# Side-chain swaps in a minibinder for a DUF1016 family protein

The target is a DUF1016 family protein from Eubacteriales.

Target sequence: MNDAIISLNWGIGKRLSVELTGNNKPEYGKKVVAEVSKRLEQEYGSGFDKTSISRMIKFYQEFPDFEKVATLSQQLTWSHFVEILPIQDELKRDFYAAMCMQENWSVRTLRERKKSMLYERTAISKKPEERKEE

Starting binder sequence: MSDIARFFLIVLPVLYIIAKLRLKEGYSPKEVVKFLKKEIEEIERTVKKYFEPEMTPEDRKLFEKIMKEVKKALKELKKKYEKEEQ

This is the structural model for those sequences.
Amino acid sequence: MNDAIISLNWGIGKRLSVELTGNNKPEYGKKVVAEVSKRLEQEYGSGFDKTSISRMIKFYQEFPDFEKVATLSQQLTWSHFVEILPIQDELKRDFYAAMCMQENWSVRTLRERKKSMLYERTAISKKPEERKEE
Amino acid sequence: MSDIARFFLIVLPVLYIIAKLRLKEGYSPKEVVKFLKKEIEEIERTVKKYFEPEMTPEDRKLFEKIMKEVKKALKELKKKYEKEEQ
């Protein structure tokens, strides 16, 4: 059961995202992120370095609805989210998350399908004629 | 399993750091206490809704003890800094 780890990372990301996007000075939010990363990395290790913390912030920003996260976490691990987070396009991101849920993909399978551009191949192969103009 | 307890023990230090930095940024102690109270209540709701069925009796007892101690500390902090006009 990895729900606790995913919920932790989401919770850290949310709280730091609030400090970064508030009406405070830009330097303030960055200071909060740096201090949290320093303290958590010192206490709990490299899983809380700045790169990992930035990933948690991005996780909250891309998946702000915790109910959706809770549902996805029944099948997806944190590593699945790590593979999905770099995807900027929301439709493409949702496609891979949905496929992982429907097909019970391992992280390895998810990574392979991303590299083979499955989303793009599926979108191209199912073009109706009307889709071209729209 | 104690993974759930570890989860909540990590979020609390994050809140502590944010509270300290908010005070330095100019938030009043009253504003910070209000923020902390809201966040602690949210953690409690999240644990009860999503994690309580999976908690061992030890995890539940530890969580309840921690939440009681945190709420007590907030009350003491409020007394120390609360002298505003209310």
């Amino acid at each position: 059961m990895n729900d606790a780890i995913i919920s932790l990372n989401w919770g850290i990301g949310k709280r730091l995202s609030v400090e970064l996007t508030g009406n405070n000075k830009p330097e303030y939010g960055k200071k909060v992120v740096a201090e949290v990363s320093k303290r958590l990395e010192q206490e709990y290790g490299s899983g809380f370095d700045k790169t990992s913390i930035s990933r948690m912030i991005k996780f909250y920003q891309e998946f702000p609805d915790f109910e959706k996260v809770a549902t996805l976490s029944q099948q997806l691990t944190w590593s699945h989210f790590v593979e999905i987070l770099p995807i900027q396009d929301e439709l493409k991101r949702d496609f891979y998350a949905a496929m992982c849920m429907q097909e019970n993909w391992s992280v390895r399978t998810l990574r392979e399908r991303k590299k083979s551009m499955l989303y793009e191949r599926t979108a191209i192969s199912k073009k109706p004629e009307e889709r071209k103009e729209e | 399993m104690s993974d759930i307890a570890r989860f909540f023990l990590i979020v609390l230090p994050v809140l502590y750091i944010i509270a300290k930095l908010r005070l330095k940024e100019g938030y009043s102690p009253k504003e910070v206490v209000k923020f902390l109270k809201k966040e602690i209540e949210e953690i409690e709701r999240t644990v009860k809704k999503y994690f309580e069925p999976e908690m061992t009796p030890e995890d539940r007892k530890l969580f309840e003890k921690i939440m009681k101690e945190v709420k007590k500390a907030l009350k003491e902090l409020k007394k120390k800094y609360e002298k505003e006009e209310q």

All structures and outcomes here are computed predictions, untested by experiment.

## Trial 1: E42K

Binder Glu42, in helix 2, forms a salt bridge with target Lys14. What does reversing its charge do?

Result: The modelled interface deteriorates sharply. Lys42 finds no lasting partner, probably repelled by target Lys14 and Arg15. The starting design remains the current lead.

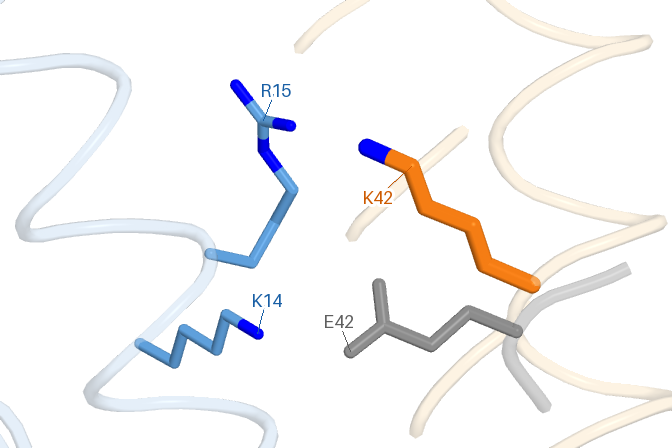
E42K near target Lys14 and Arg15, with the old side chain gray, the new one orange and target residues blue. In every panel, a dashed line is a polar contact in that particular model; the description keeps to bonds found in a majority of the models.

## Trial 2: F7G

In helix 1, binder Phe7 rests against target Ser7 and Leu8. Does removing its ring matter?

Result: The modelled interface holds level, and the swap is dropped. Gly7 only grazes target Leu8, but binder Ile4 picks up target Ala4, perhaps compensating.

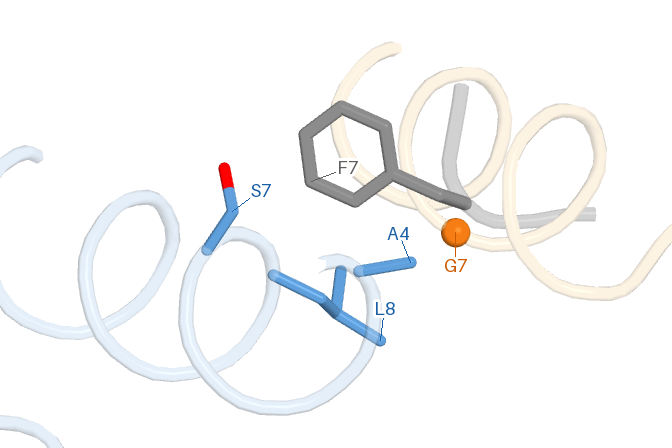
F7G with target Ala4, Ser7 and Leu8.

## Trial 3: E54G

Binder Glu54, in helix 2, lies near target Asp3, another acid. How does glycine fare?

Result: This design is expected to be a stronger binder and becomes the current lead. Gly54 makes no lasting contact, so relief from repulsion is the likely benefit.

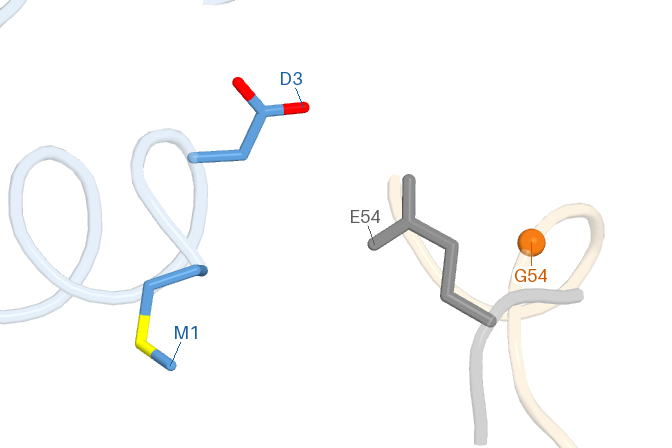
E54G with target Met1 and Asp3.

## Trial 4: R6K/L21M/E25Y

In binder helix 1, Arg6 has no firm partner, Leu21 touches target Lys31, Val32 and Glu35, and Glu25 meets target Tyr28. What follows from replacing all three?

Result: The modelled interface deteriorates, so the current lead stands. Tyr25 adds a hydrogen bond to target Lys31, but Met21 loses target Glu35. No single swap can be blamed.

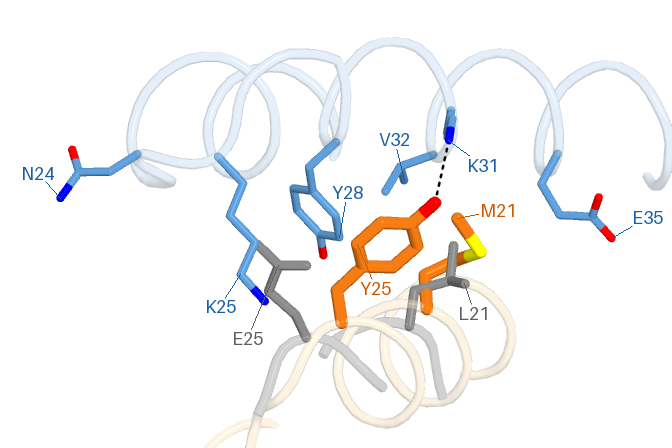
L21M/E25Y with target Tyr28, Lys31, Val32 and Glu35.

## Trial 5: P13E

Binder Pro13, in helix 1, brushes target Arg39. What does glutamate do here?

Result: Predicted binding is about the same, and the swap is set aside. Glu13 touches target Leu40 and hydrogen-bonds to Tyr44, gains possibly offset by repulsion from target Glu43.

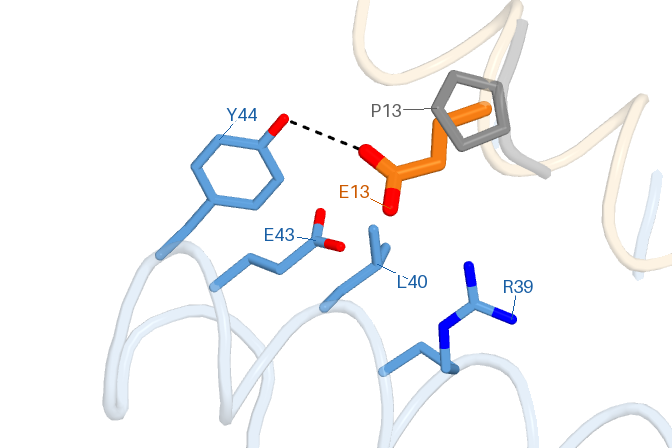
P13E with target Arg39, Leu40, Glu43 and Tyr44.

## Trial 6: E64K

Binder Glu64, in helix 3, has no persistent target contact. Does its charge matter?

Result: The modelled interface is essentially unchanged, as is the current lead. Lys64 is probably too distant to matter.

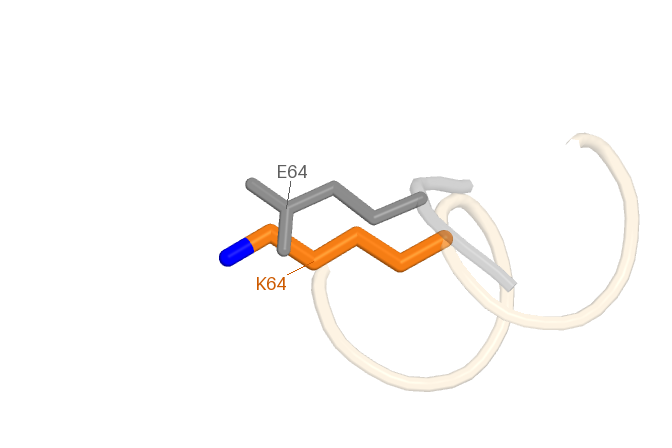
E64K, with no target residue near enough to draw.

## Trial 7: L21I

Binder Leu21 lies against target Lys31, Val32 and Glu35. How does its isomer compare?

Result: A weaker binder is expected, and leucine stays. Ile21 keeps those neighbours and adds target Tyr28, so the contacts do not explain the loss. Branching nearer the backbone may suit this helix less well.

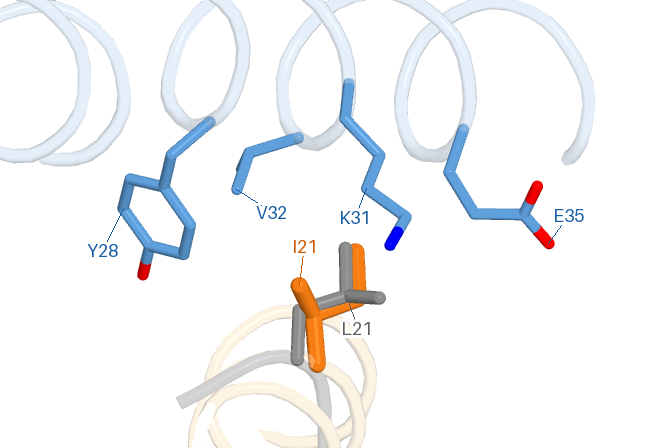
L21I with target Tyr28, Lys31, Val32 and Glu35.

## Trial 8: P13E/F35W/K48L

Binder Pro13 skims target Arg39, while Phe35 and Lys48, in binder helix 2, have no regular target partners. What happens when all three change?

Result: The modelled interface improves, and the current lead now carries these swaps alongside E54G. Glu13 again meets target Leu40 and Tyr44, while Trp35 and Leu48 stay off the interface. Since P13E alone was neutral, the gain probably involves one or both of the others, perhaps through the binder's own fold.

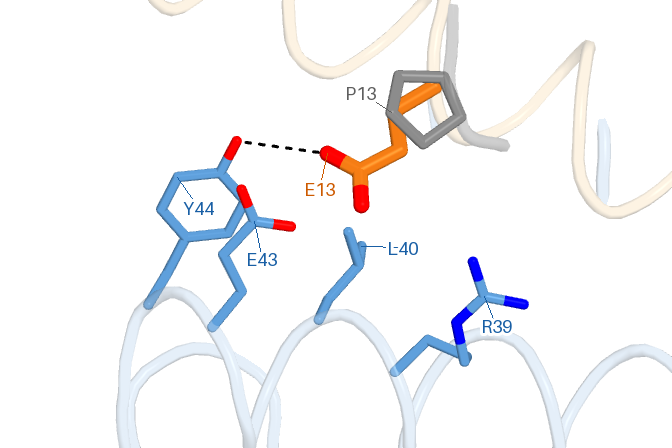
P13E with target Arg39, Leu40, Glu43 and Tyr44.

## Trial 9: D3M/R6F/V11M

In binder helix 1, Asp3 touches target Met1 and Ile5. Arg6 grazes target Leu8, Tyr44 and Phe48, and Val11 grazes target Leu8 and Arg15. What does more hydrophobic bulk do?

Result: Predicted binding barely moves, and the swaps are dropped. Met3 keeps the old contacts, and Phe6 and Met11 press closer. Binder Val14 loses target Val36, possibly cancelling any gain.

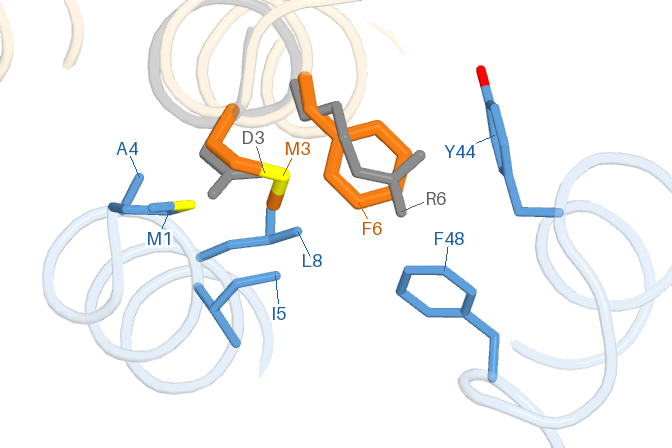
D3M/R6F with target Met1, Ile5, Leu8, Tyr44 and Phe48.

## Trial 10: I10V/E25I/K49V

Binder Ile10 nestles among target Leu8, Leu40, Tyr44 and Phe48. Binder Glu25 pairs with target Lys25 and touches Tyr28, while binder Lys49 pairs with target Glu67. How does this set fare?

Result: The modelled interface neither improves nor deteriorates, and the current lead stays. Val10 keeps the hydrophobic contacts. Both salt bridges vanish, suggesting they are dispensable, though binder Glu13 gains one with target Arg39.

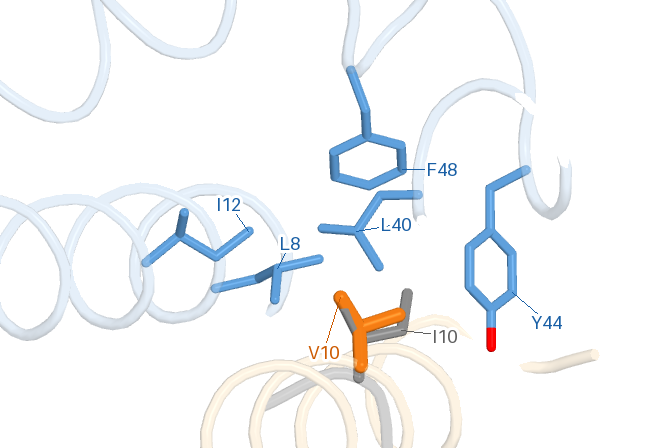
I10V with target Leu8, Leu40, Tyr44 and Phe48.

## Trial 11: E42R

Binder Glu42 now bridges to both target Lys14 and Arg15. What does arginine do?

Result: The design is expected to be a weaker binder and is discarded. Arg42 loses the bridges and sits near target Lys14, which probably repels it.

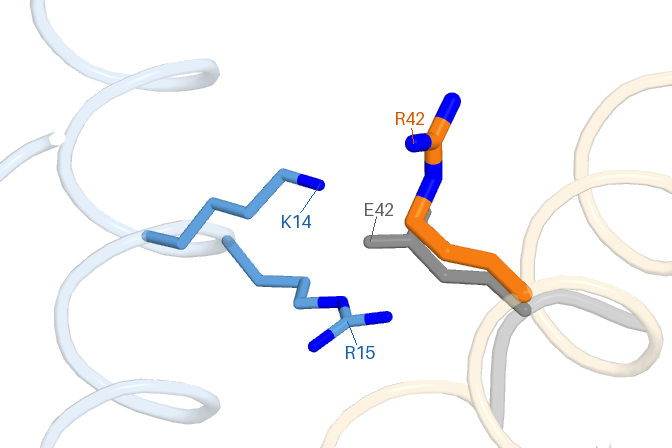
E42R with target Lys14 and Arg15.

## Trial 12: R6W/I18M/L21W

Binder Arg6 skims target Leu8, Tyr44 and Phe48. Binder Ile18 touches target Arg15, Glu19 and Val32, and binder Leu21 meets target Val32 and Glu35. What follows from these three swaps?

Result: The modelled interface deteriorates greatly, so none is kept. Met18 loses target Val32, while Trp21 spreads to target Tyr28 and Lys31 and hydrogen-bonds to Glu35. Poor fit around Val32 is plausible, but no swap is isolated.

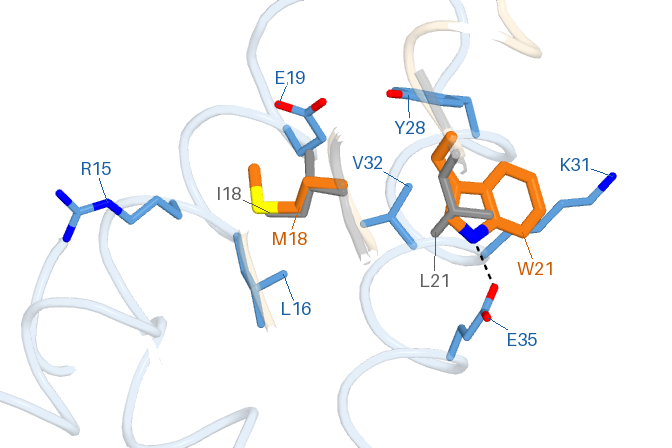
I18M/L21W with target Arg15, Glu19, Tyr28, Val32 and Glu35.

## Trial 13: V14L/I17V/R22E

In helix 1, binder Val14 touches target Val36 and Leu40, binder Ile17 touches target Val36 and Arg39, and binder Arg22 pairs with target Glu19. How do two size changes and a charge reversal play out?

Result: A weaker binder is predicted, leaving the current lead in place. Leu14 trades target Leu40 for Ile12, Arg15 and Leu16, and Val17 adds target Glu35. Glu22 faces the acidic target Glu19, a likely but unproven contributor.

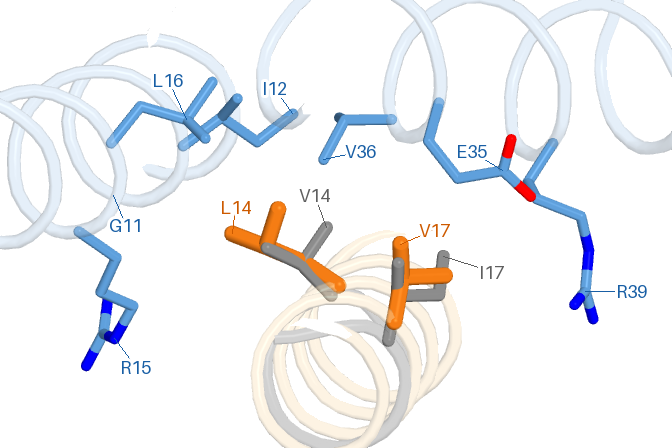
V14L/I17V with target Ile12, Arg15, Leu16, Val36 and Arg39.

## Trial 14: I18F

Binder Ile18 sits against target Arg15, Glu19 and Val32. How does an aromatic ring compare?

Result: This is expected to be a much weaker binder, so isoleucine stays. Phe18 also reaches target Leu16 and Val36, but binder Val14 loses Val36 and binder Glu13 loses its hydrogen bond to target Tyr44. The ring may push helix 1 out of position.

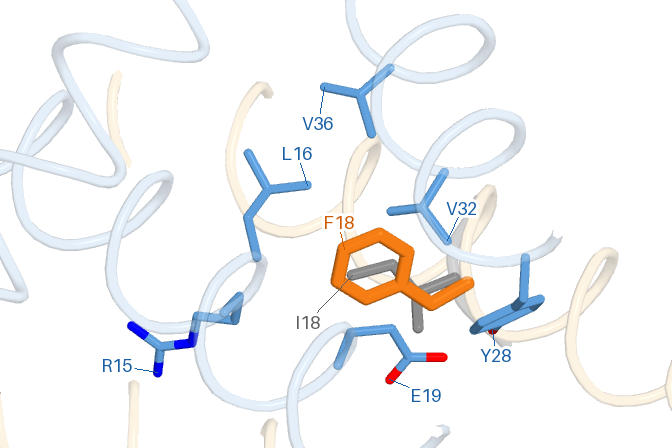
I18F with target Arg15, Leu16, Glu19, Val32 and Val36.

## Trial 15: L21F/R22K/E42Q

Binder Leu21 touches target Val32 and Glu35. Binder Arg22 pairs with target Glu19, and binder Glu42 with target Lys14 and Arg15. What do these swaps do together?

Result: The modelled interface deteriorates, and the set is dropped. Phe21 adds target Tyr28 and Lys31, Lys22 keeps its salt bridge, and Gln42 offers only hydrogen bonds. Added bulk or lost charge could be responsible.

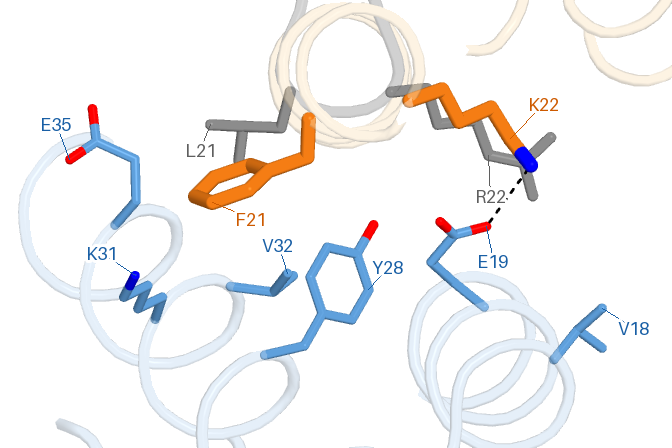
L21F/R22K with target Glu19, Tyr28, Lys31, Val32 and Glu35.

## Trial 16: R6L/I43L/F51Y

Binder Arg6 brushes target Leu8, Tyr44 and Phe48. In helix 2, binder Ile43 grazes target Arg15, and binder Phe51 covers target Asp3, Ala4 and Ser7. What is the combined effect?

Result: The design is expected to be a weaker binder, so the current lead holds. Tyr51 hydrogen-bonds to target Ser7 and the Asp3 backbone, while Leu6 and Leu43 remain marginal. Binder Glu42 loses its bridge to target Arg15, which may contribute.

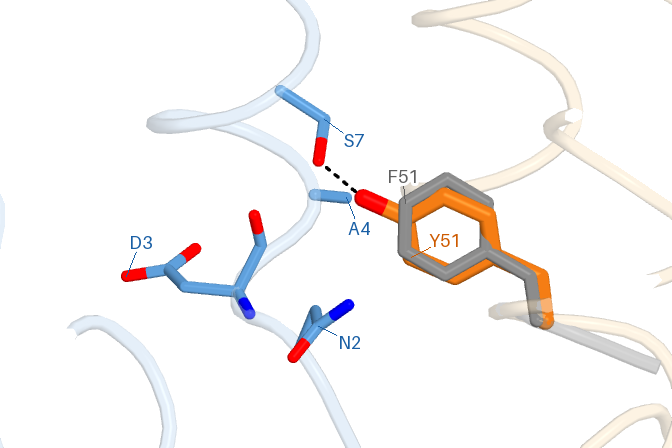
F51Y with target Asp3, Ala4 and Ser7.

## Trial 17: D3T

Binder Asp3 lies against target Met1 and Ile5. What does threonine change?

Result: The modelled interface deteriorates, and aspartate stays. Thr3 keeps only target Met1. Uncharged Met3 kept both contacts in a tolerated combination, so reach may matter more than charge.

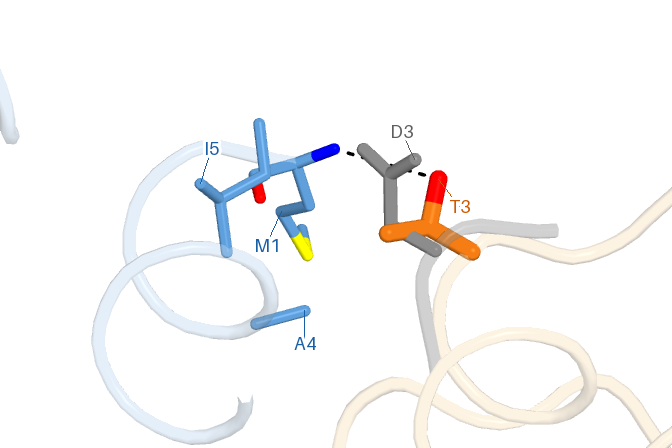
D3T with target Met1, Ala4 and Ile5.

## Trial 18: I10M/V11W/E42D

Binder Ile10 touches target Leu8, Leu40, Tyr44 and Phe48, binder Val11 skims target Leu8 and Arg15, and binder Glu42 bridges to target Lys14 and Arg15. How does this trio fare?

Result: A far weaker binder is expected, and the swaps are rejected. Asp42 keeps both bridges, but Met10 loses target Leu40 and Trp11 presses against target Ser7, Leu8 and Gly11. Crowding may displace helix 1, though no swap is tested alone.

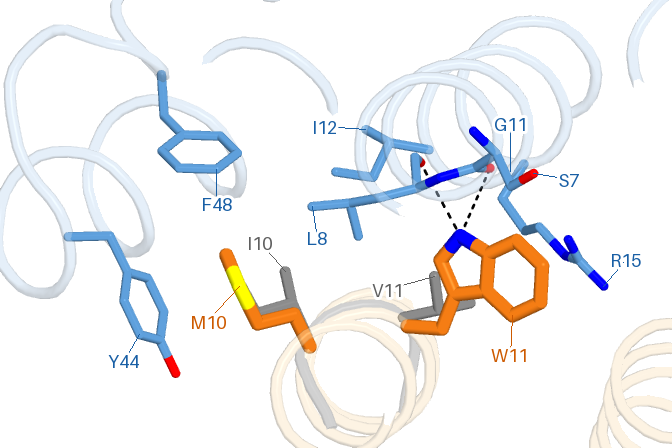
I10M/V11W with target Ser7, Leu8, Gly11, Tyr44 and Phe48.

## What this target wants from a binder

The best design comes from trial 8, carries P13E/F35W/K48L/E54G, and is expected to be a much stronger binder than the start.

Final binder sequence: MSDIARFFLIVLEVLYIIAKLRLKEGYSPKEVVKWLKKEIEEIERTVLKYFEPGMTPEDRKLFEKIMKEVKKALKELKKKYEKEEQ

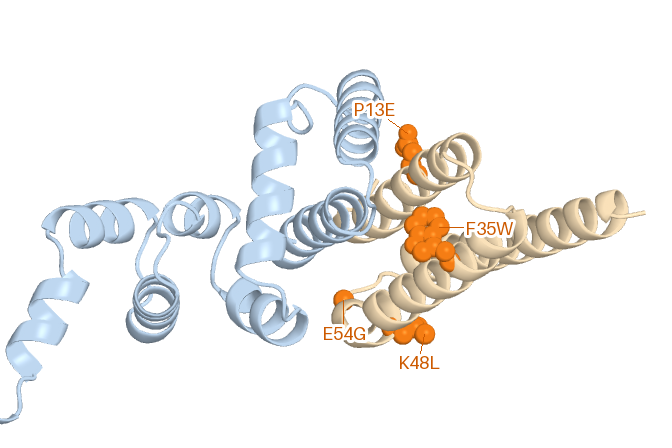
The final complex, with the target pale blue, the binder pale orange and side chains that differ from the start as orange spheres.

The predictions favor modest aliphatic side chains along binder helix 1. Ile10, Val14 and Ile17 cover the target surface formed by Leu8, Val36, Leu40, Tyr44 and Phe48, while binder Ile18 and Leu21 flank target Val32. In helix 2, binder Tyr50 rests on target Phe66 and Ala70, and binder Phe51 on target Asp3, Ala4 and Ser7.

They also favor matched charges: glutamate at binder position 42 facing target Lys14 and Arg15, and, less certainly, a basic residue at 22 facing target Glu19. Binder Trp35 and Leu48 may help indirectly.

The models argue against a positive charge at binder position 42, an acid at 54 beside target Asp3, phenylalanine at 18 and threonine at 3. Every design that replaces binder Leu21 also fares worse, even when it touches more of the target.